# Side-chain replacements in a minibinder against a DUF2442 protein

We began with an 84-residue minibinder, modelled with one strand running along a strand of its target and one helix resting against a helix. The target was a DUF2442 domain-containing protein from Clostridia. Nothing here was made or tested in a laboratory: structures and binding outcomes alike were computed.

Target sequence: MVRIKAVIPKEDYMMEVMLDNGSSVSLNMKNRLGTVRFKMLADREFFQKVTTDGSLVLWGDEVEMSLSEVFQLARK

Starting design: PKKIIITRPDGNTLTISKEVVIPAWDRIKNIEKSGLKLSKDQKKEVKSLLIENSPEFKEFFEDDSEMIIRVIDDGVVYTSILGN

Co-folded model of the target and the binder:
Amino acid sequence: MVRIKAVIPKEDYMMEVMLDNGSSVSLNMKNRLGTVRFKMLADREFFQKVTTDGSLVLWGDEVEMSLSEVFQLARK
Amino acid sequence: PKKIIITRPDGNTLTISKEVVIPAWDRIKNIEKSGLKLSKDQKKEVKSLLIENSPEFKEFFEDDSEMIIRVIDDGVVYTSILGN
């Protein structure tokens, strides 16, 4: 099972999700900040506090994404 | 480095290391040597090979959106268009 190695916040609400197999996804969250789910990420300091437990992308206890959701969001 | 980068119209990208697609690497590379415009069958085959070797990325490829694929082989870059 592929796991998340690191999540790196970037400028303009981009983030890089690095996988333990050497692959990565560069995901643009800017167009999602208007949604109820992701509106808290519009705060730059909060967005930059992204972490991972190896299975999820996490911003505190408030916002989370699975790896499957990362790919779903990258699709659009 | 040996990798594949797929870029969607919205700018989201997927970077796939060769290690993820080892069984299909040479086949994908040979198809991509055909140039920028692949036939409908070549596009379908490349997409299928990526999904079969990287099922966790399946959702990234599930629509017919036009995507740019770049196969990077130690400084040589083969570019084509996937989708539609």

I will always label the target's residues; the others are the binder's. On strand 2, T13 and T15 paired backbone to backbone with target S26 and S24. N12 hydrogen-bonded to the backbone of target N28 and A74, while S17 met the turn at target N21 to S23. Helix 3 presented E56, F57, E59 and F60 to a surface including target V2, S68, F71 and A74. Nearby, R8 and E62 engaged target R75. Each mutant was built on the best design so far, the baseline, and compared with it.

1. The E56I+E59I mutant was set against the baseline, and its predicted binding was judged worse. On helix 3, E56 had rested on target V2, while E59 had hydrogen-bonded to target S68 and touched target Q72. The mutant could not be placed reliably. Isoleucine lacks glutamate's polar tip and favors helices less, but neither replacement could be blamed individually.

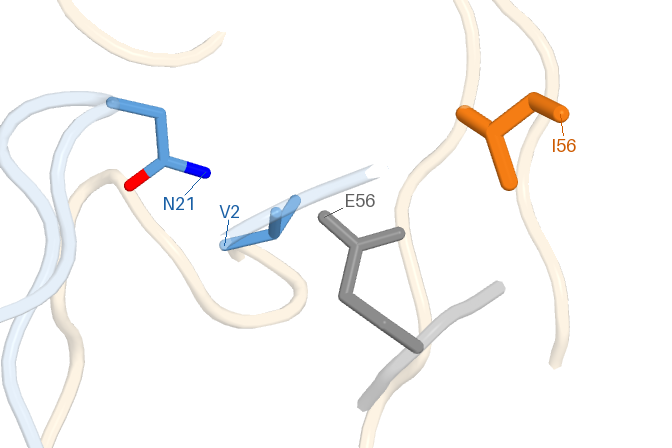
E56I near target V2 and N21, laid onto the earlier design's pose, with the old side chain gray, the new one orange and target residues blue. Throughout, dashed lines are the polar contacts of just the one model drawn; some don't hold up in repeat predictions, and the text doesn't count them.

2. After N12D+E62M, the modelled interface was plausibly less stable. N12 had bonded to the target's backbone, and E62, in a loop, had formed a salt bridge with target R75. Aspartate lacks asparagine's hydrogen-bond donor, and methionine has no charge. Either loss might have mattered, though no trustworthy arrangement emerged to show which.

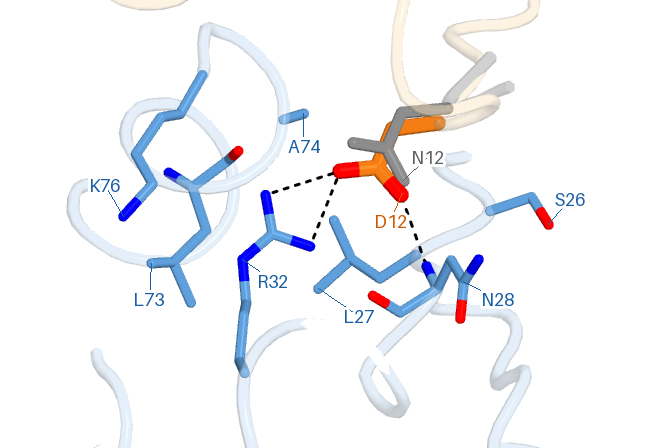
N12D beside target L27, N28, L73 and A74.

3. The E59P mutant was predicted to bind about as tightly as the baseline. Proline gave up the hydrogen bond to target S68, kept contact with target Q72 and added contact with target F71. That nonpolar contact may have offset the loss. With no clear gain, the replacement was not kept.

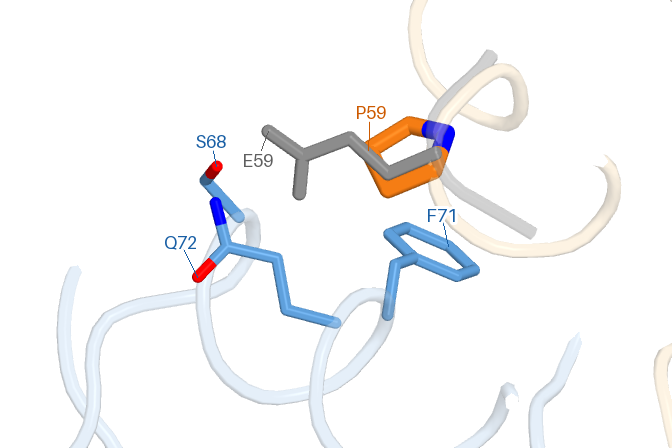
E59P with target S68, F71 and Q72.

4. Once N12I was made, the predicted interaction was undermined. Asparagine had lain against target L27 and A74 while bonding to the backbone of target N28 and A74. Isoleucine is similar in size but cannot make those bonds, which suggested that the amide mattered. The mutant's own contacts remained uncertain.

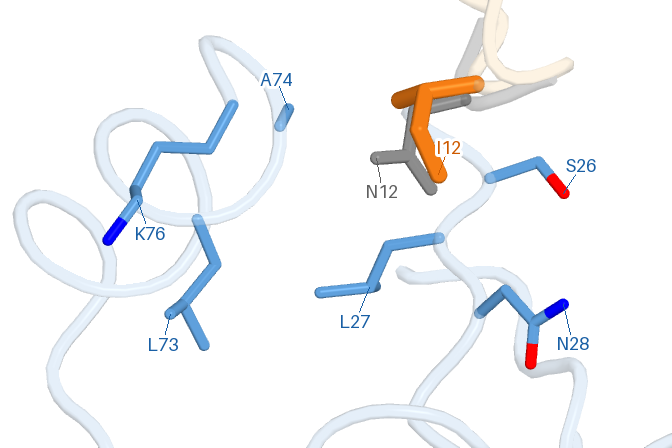
N12I among target L27, N28, L73 and A74.

5. The computed interaction between the target and the S17P mutant benefited. On strand 2, serine had hydrogen-bonded to target N21 and S23 and touched target G22. Proline lost those bonds and simply nestled against target G22 and S23. Its rigid ring may have fitted the turn or held the strand in a suitable shape. This mutant became the baseline.

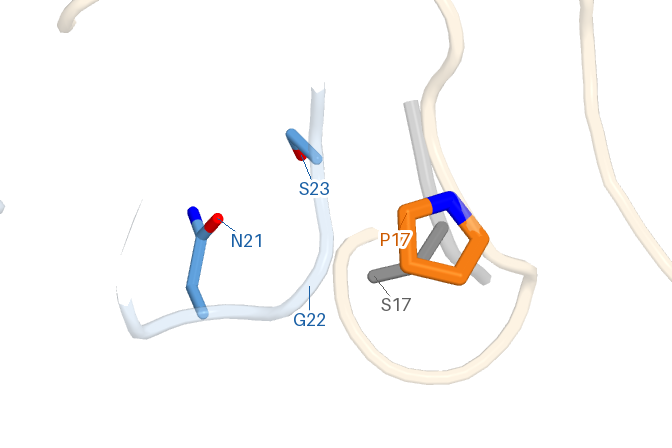
S17P at target N21, G22 and S23.

6. When I16Q was compared with the new baseline, its predicted binding came out worse. Both isoleucine and glutamine only grazed target S23 from strand 2, but elsewhere E56 lost a hydrogen bond to target N21. The effect may therefore have been indirect, with the hydrophobic side chain helping to hold the binder's own shape.

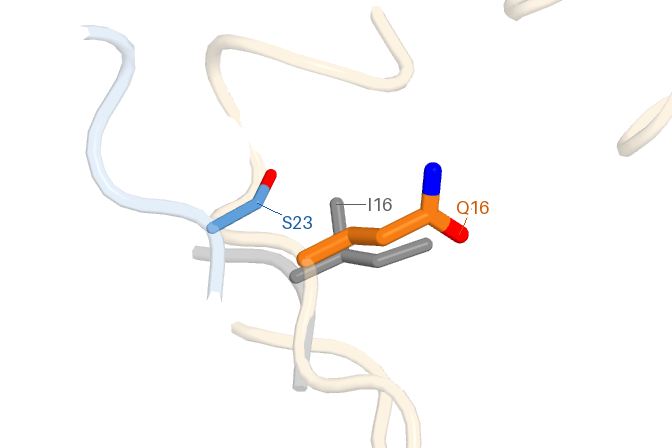
I16Q next to target S23.

7. With E59K, the modelled interface was plausibly far less stable. In this baseline, E59 hydrogen-bonded to target S68 and, through its backbone, to target R75. The mutant had no dependable placement. Lysine might have been repelled by that arginine's positive charge, although there were no reliable new contacts to confirm it.

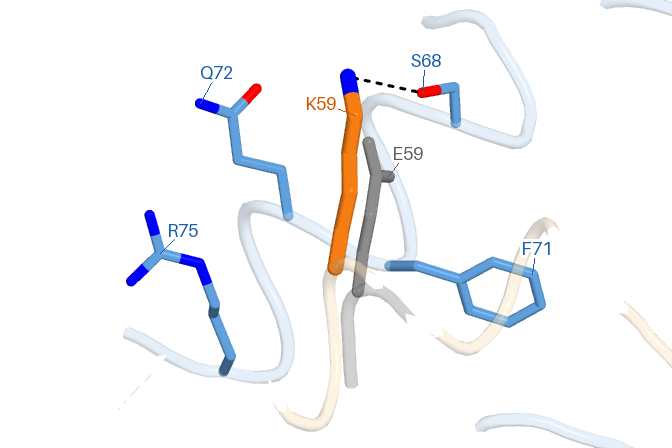
E59K with target S68, F71, Q72 and R75.

8. The T13L+T15S mutant was expected to bind about as tightly as the baseline. Both strand 2 positions kept their pairing with target S26 and S24, and E59 picked up contact with target Q72. The pairing used backbone atoms, which probably explained the tolerance for different side chains. Neither replacement was carried forward.

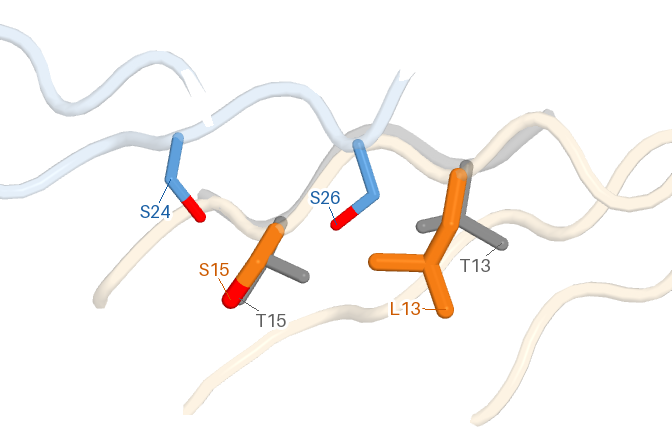
T13L+T15S opposite target S24 and S26.

9. Once L14E was introduced, the computed interaction was severely undermined. Leucine had only brushed target S24, V25 and F71 from the middle of strand 2, yet the mutant could not be docked convincingly. A likely reading is that glutamate put a charge into a largely hydrophobic space, where shedding its water would be costly.

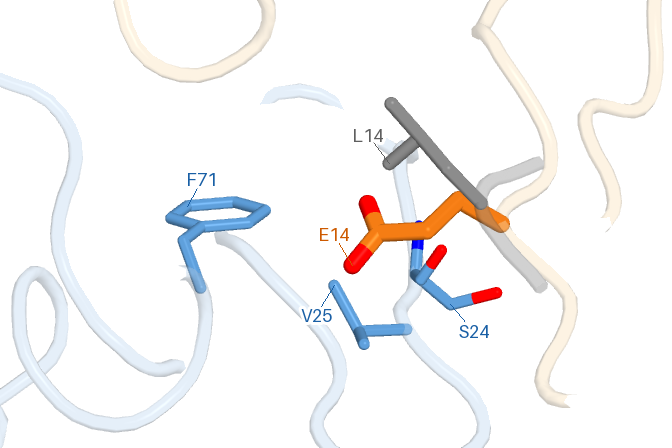
L14E laid onto the earlier design's pose, near target S24, V25 and F71.

10. The predicted interaction between the target and the E59M mutant suffered greatly. Methionine could not be expected to reproduce glutamate's bond to target S68, and its placement was unresolved. Yet proline had lost that bond harmlessly, albeit on the starting design, and methionine carries no charge to be repelled. The contacts did not fully explain this position.

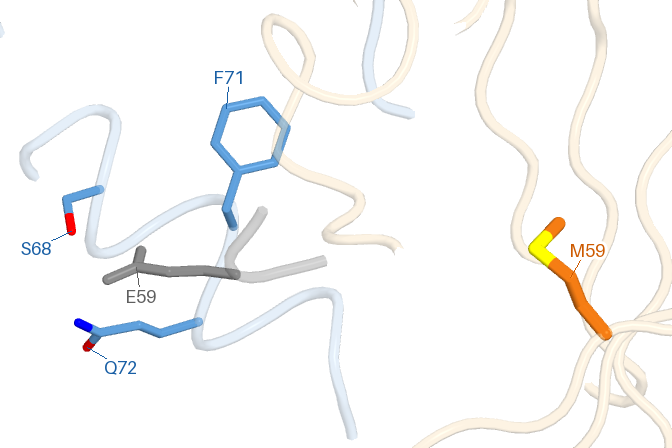
E59M laid onto the earlier design's pose, near target S68, F71 and Q72.

11. F57Y was weighed against the baseline, and its predicted binding was judged equivalent. From helix 3, phenylalanine had pressed against target L19, S23 and F71. Tyrosine left target L19, kept the others and added a hydrogen bond to target S23. L14 and E59 gained contacts, while E56 lost its bond to target N21. These changes apparently balanced, and the baseline stood.

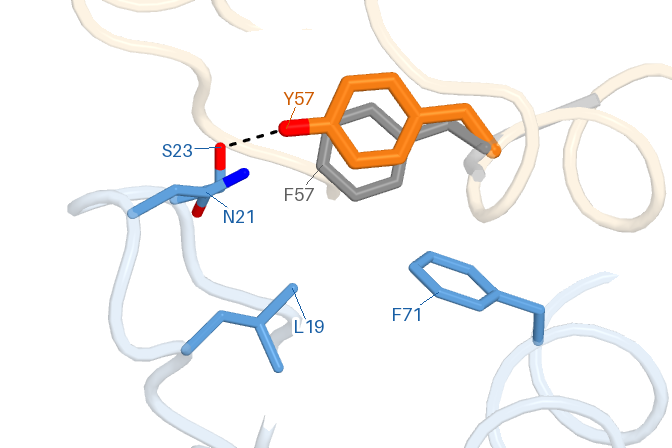
F57Y among target L19, N21, S23 and F71.

12. After F57T, the modelled interface was plausibly far more stable. Threonine let go of target L19 and S23 and touched only target F71. Meanwhile, L14 settled onto target F71, and E59 onto target F71 and Q72. The smaller side chain may have allowed a closer fit than either aromatic ring, although tyrosine had produced some of the same gains. F57T joined S17P in the baseline.

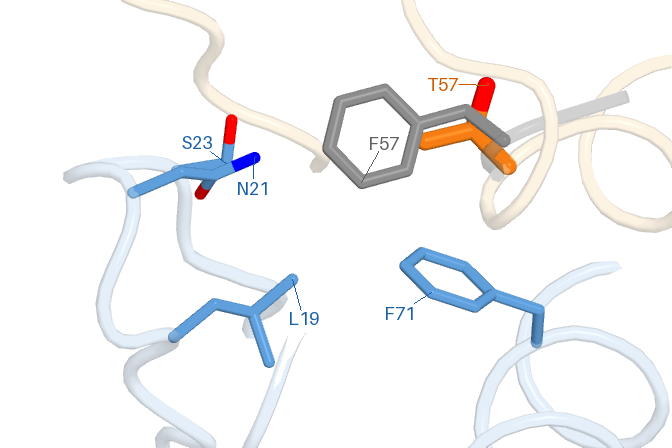
F57T among target L19, N21, S23 and F71.

13. The D10S+T15I mutant was predicted to bind more tightly than the baseline. In the loop, aspartate had leaned on target K76, whereas serine hardly reached it. I15 kept the backbone pairing with target S24, and its branched side chain suits a strand. Elsewhere, T13 added a hydrogen bond to target S26, E56 reached target L67 and F60 reached target V25, while R8 lost its bond to target A74. The credit could not be divided, and both replacements were carried forward.

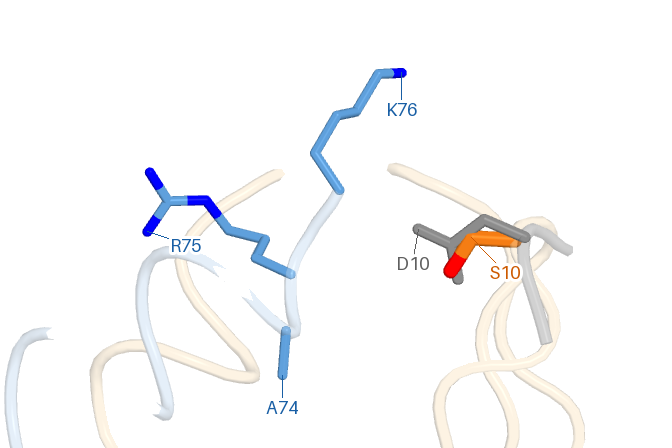
D10S near target A74, R75 and K76.

14. Once F60K was made, the predicted interaction was badly undermined. The ring on helix 3 had covered target V25, F71 and A74. Lysine exchanged those contacts for a hydrogen bond to the backbone of target A74, and N12 lost its own bond there. New polar contacts appeared elsewhere, but they seemed a poor substitute for covering a hydrophobic patch.

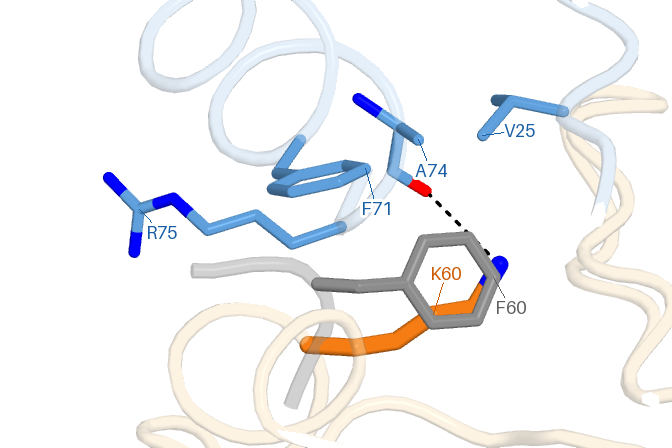
F60K facing target V25, F71, A74 and R75.

15. The computed interaction between the target and the R8K mutant was essentially unaffected. On strand 1, lysine kept arginine's hydrogen bond to the backbone of target R75 and also touched target K76. D63 gained a salt bridge with target K76, while F60 slipped off target V25, among other shifts. Either long, basic side chain apparently served, and arginine stayed.

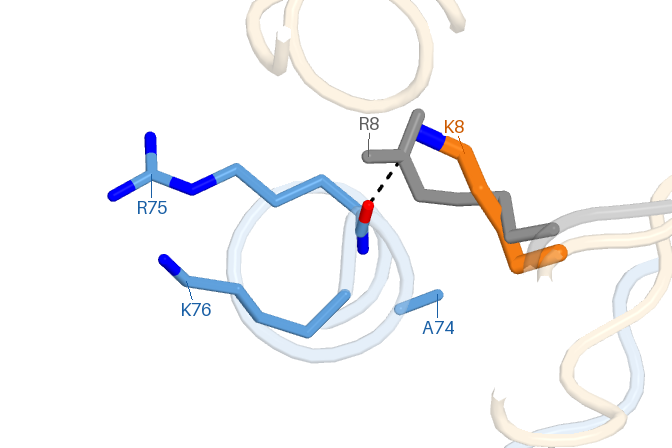
R8K alongside target A74, R75 and K76.

16. F60D was assessed against the baseline, and its predicted binding was judged far worse. Aspartate abandoned target V25, F71 and A74 and touched only target R75, while L14 also lost its contact with target F71. Both a positive and a negative replacement had now fared badly, which pointed to the missing hydrophobic ring as the common cause.

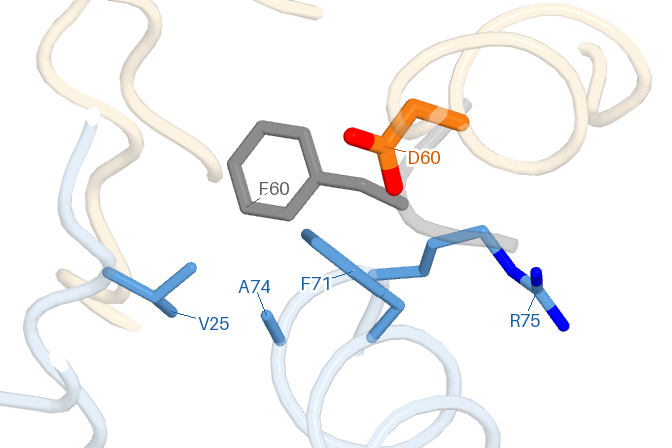
F60D facing target V25, F71, A74 and R75.

17. The N12W mutant was expected to bind far less tightly than the baseline. Tryptophan spread across target L27, L73 and A74 but gave up the hydrogen bonds to the backbone of target N28 and A74. Added contacts from R8 and E62 did not rescue it. As with isoleucine, hydrophobic surface seemed unable to replace a well-placed amide.

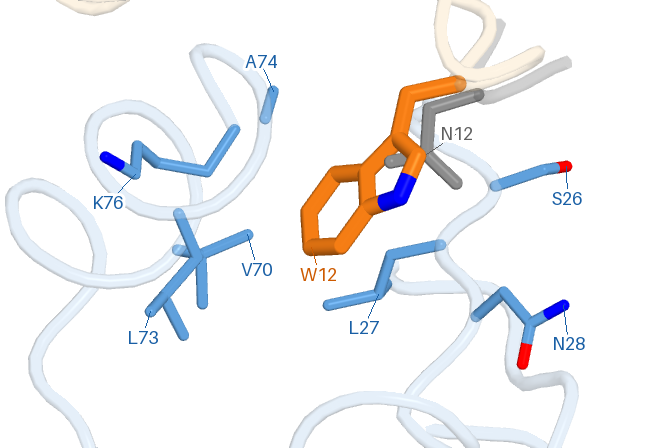
N12W among target L27, N28, L73 and A74.

18. With R8L+P17R in place, the modelled interaction was sharply undermined. Leucine still touched target R75 but could not hydrogen-bond to its backbone. Arginine at position 17 kept contact with target G22 and lost target S23. Either the missing bond or the loss of proline's rigid fit could have contributed, and neither replacement was kept.

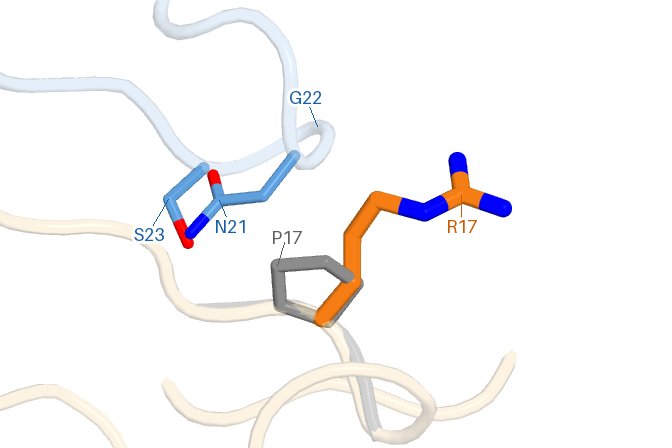
P17R at target N21, G22 and S23.

The best design overall was mutant 13, carrying D10S+T15I+S17P+F57T, and its predicted binding was far better than that of the starting design.

Final design: PKKIIITRPSGNTLIIPKEVVIPAWDRIKNIEKSGLKLSKDQKKEVKSLLIENSPETKEFFEDDSEMIIRVIDDGVVYTSILGN

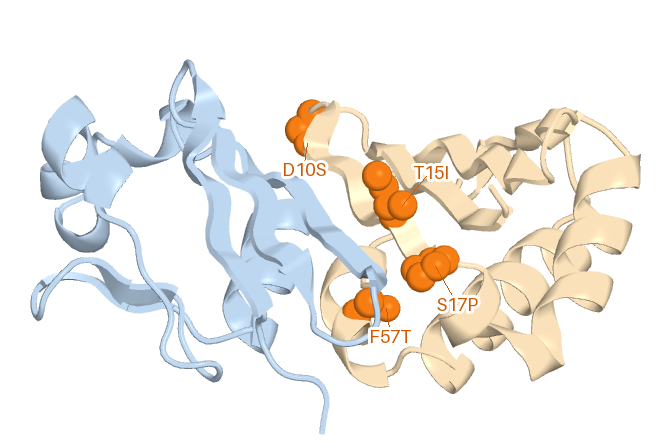
The whole final complex, with the target pale blue, the binder pale orange and the side chains that differ from the start as orange spheres.

So what did this target want from a binder? Along strand 2, the predictions favored backbone pairing with target S24 and S26, with some freedom in the side chains at positions 13 and 15. The flanking positions were more particular. Asparagine was preferred at 12, where it bridged the backbone of target N28 and A74, and proline at 17, against target G22 and S23. On strand 1, either arginine or lysine at position 8 could reach the backbone of target R75.

Around target F71, the predictions favored a largely nonpolar cluster: leucine at 14, phenylalanine at 60 and a small threonine at 57 in preference to an aromatic ring. Glutamate remained the safest choice at 59, where only proline had matched it. The predictions argued against charges at 14 or 60, polar glutamine at 16, hydrophobic replacements at 12, and lysine or methionine at 59.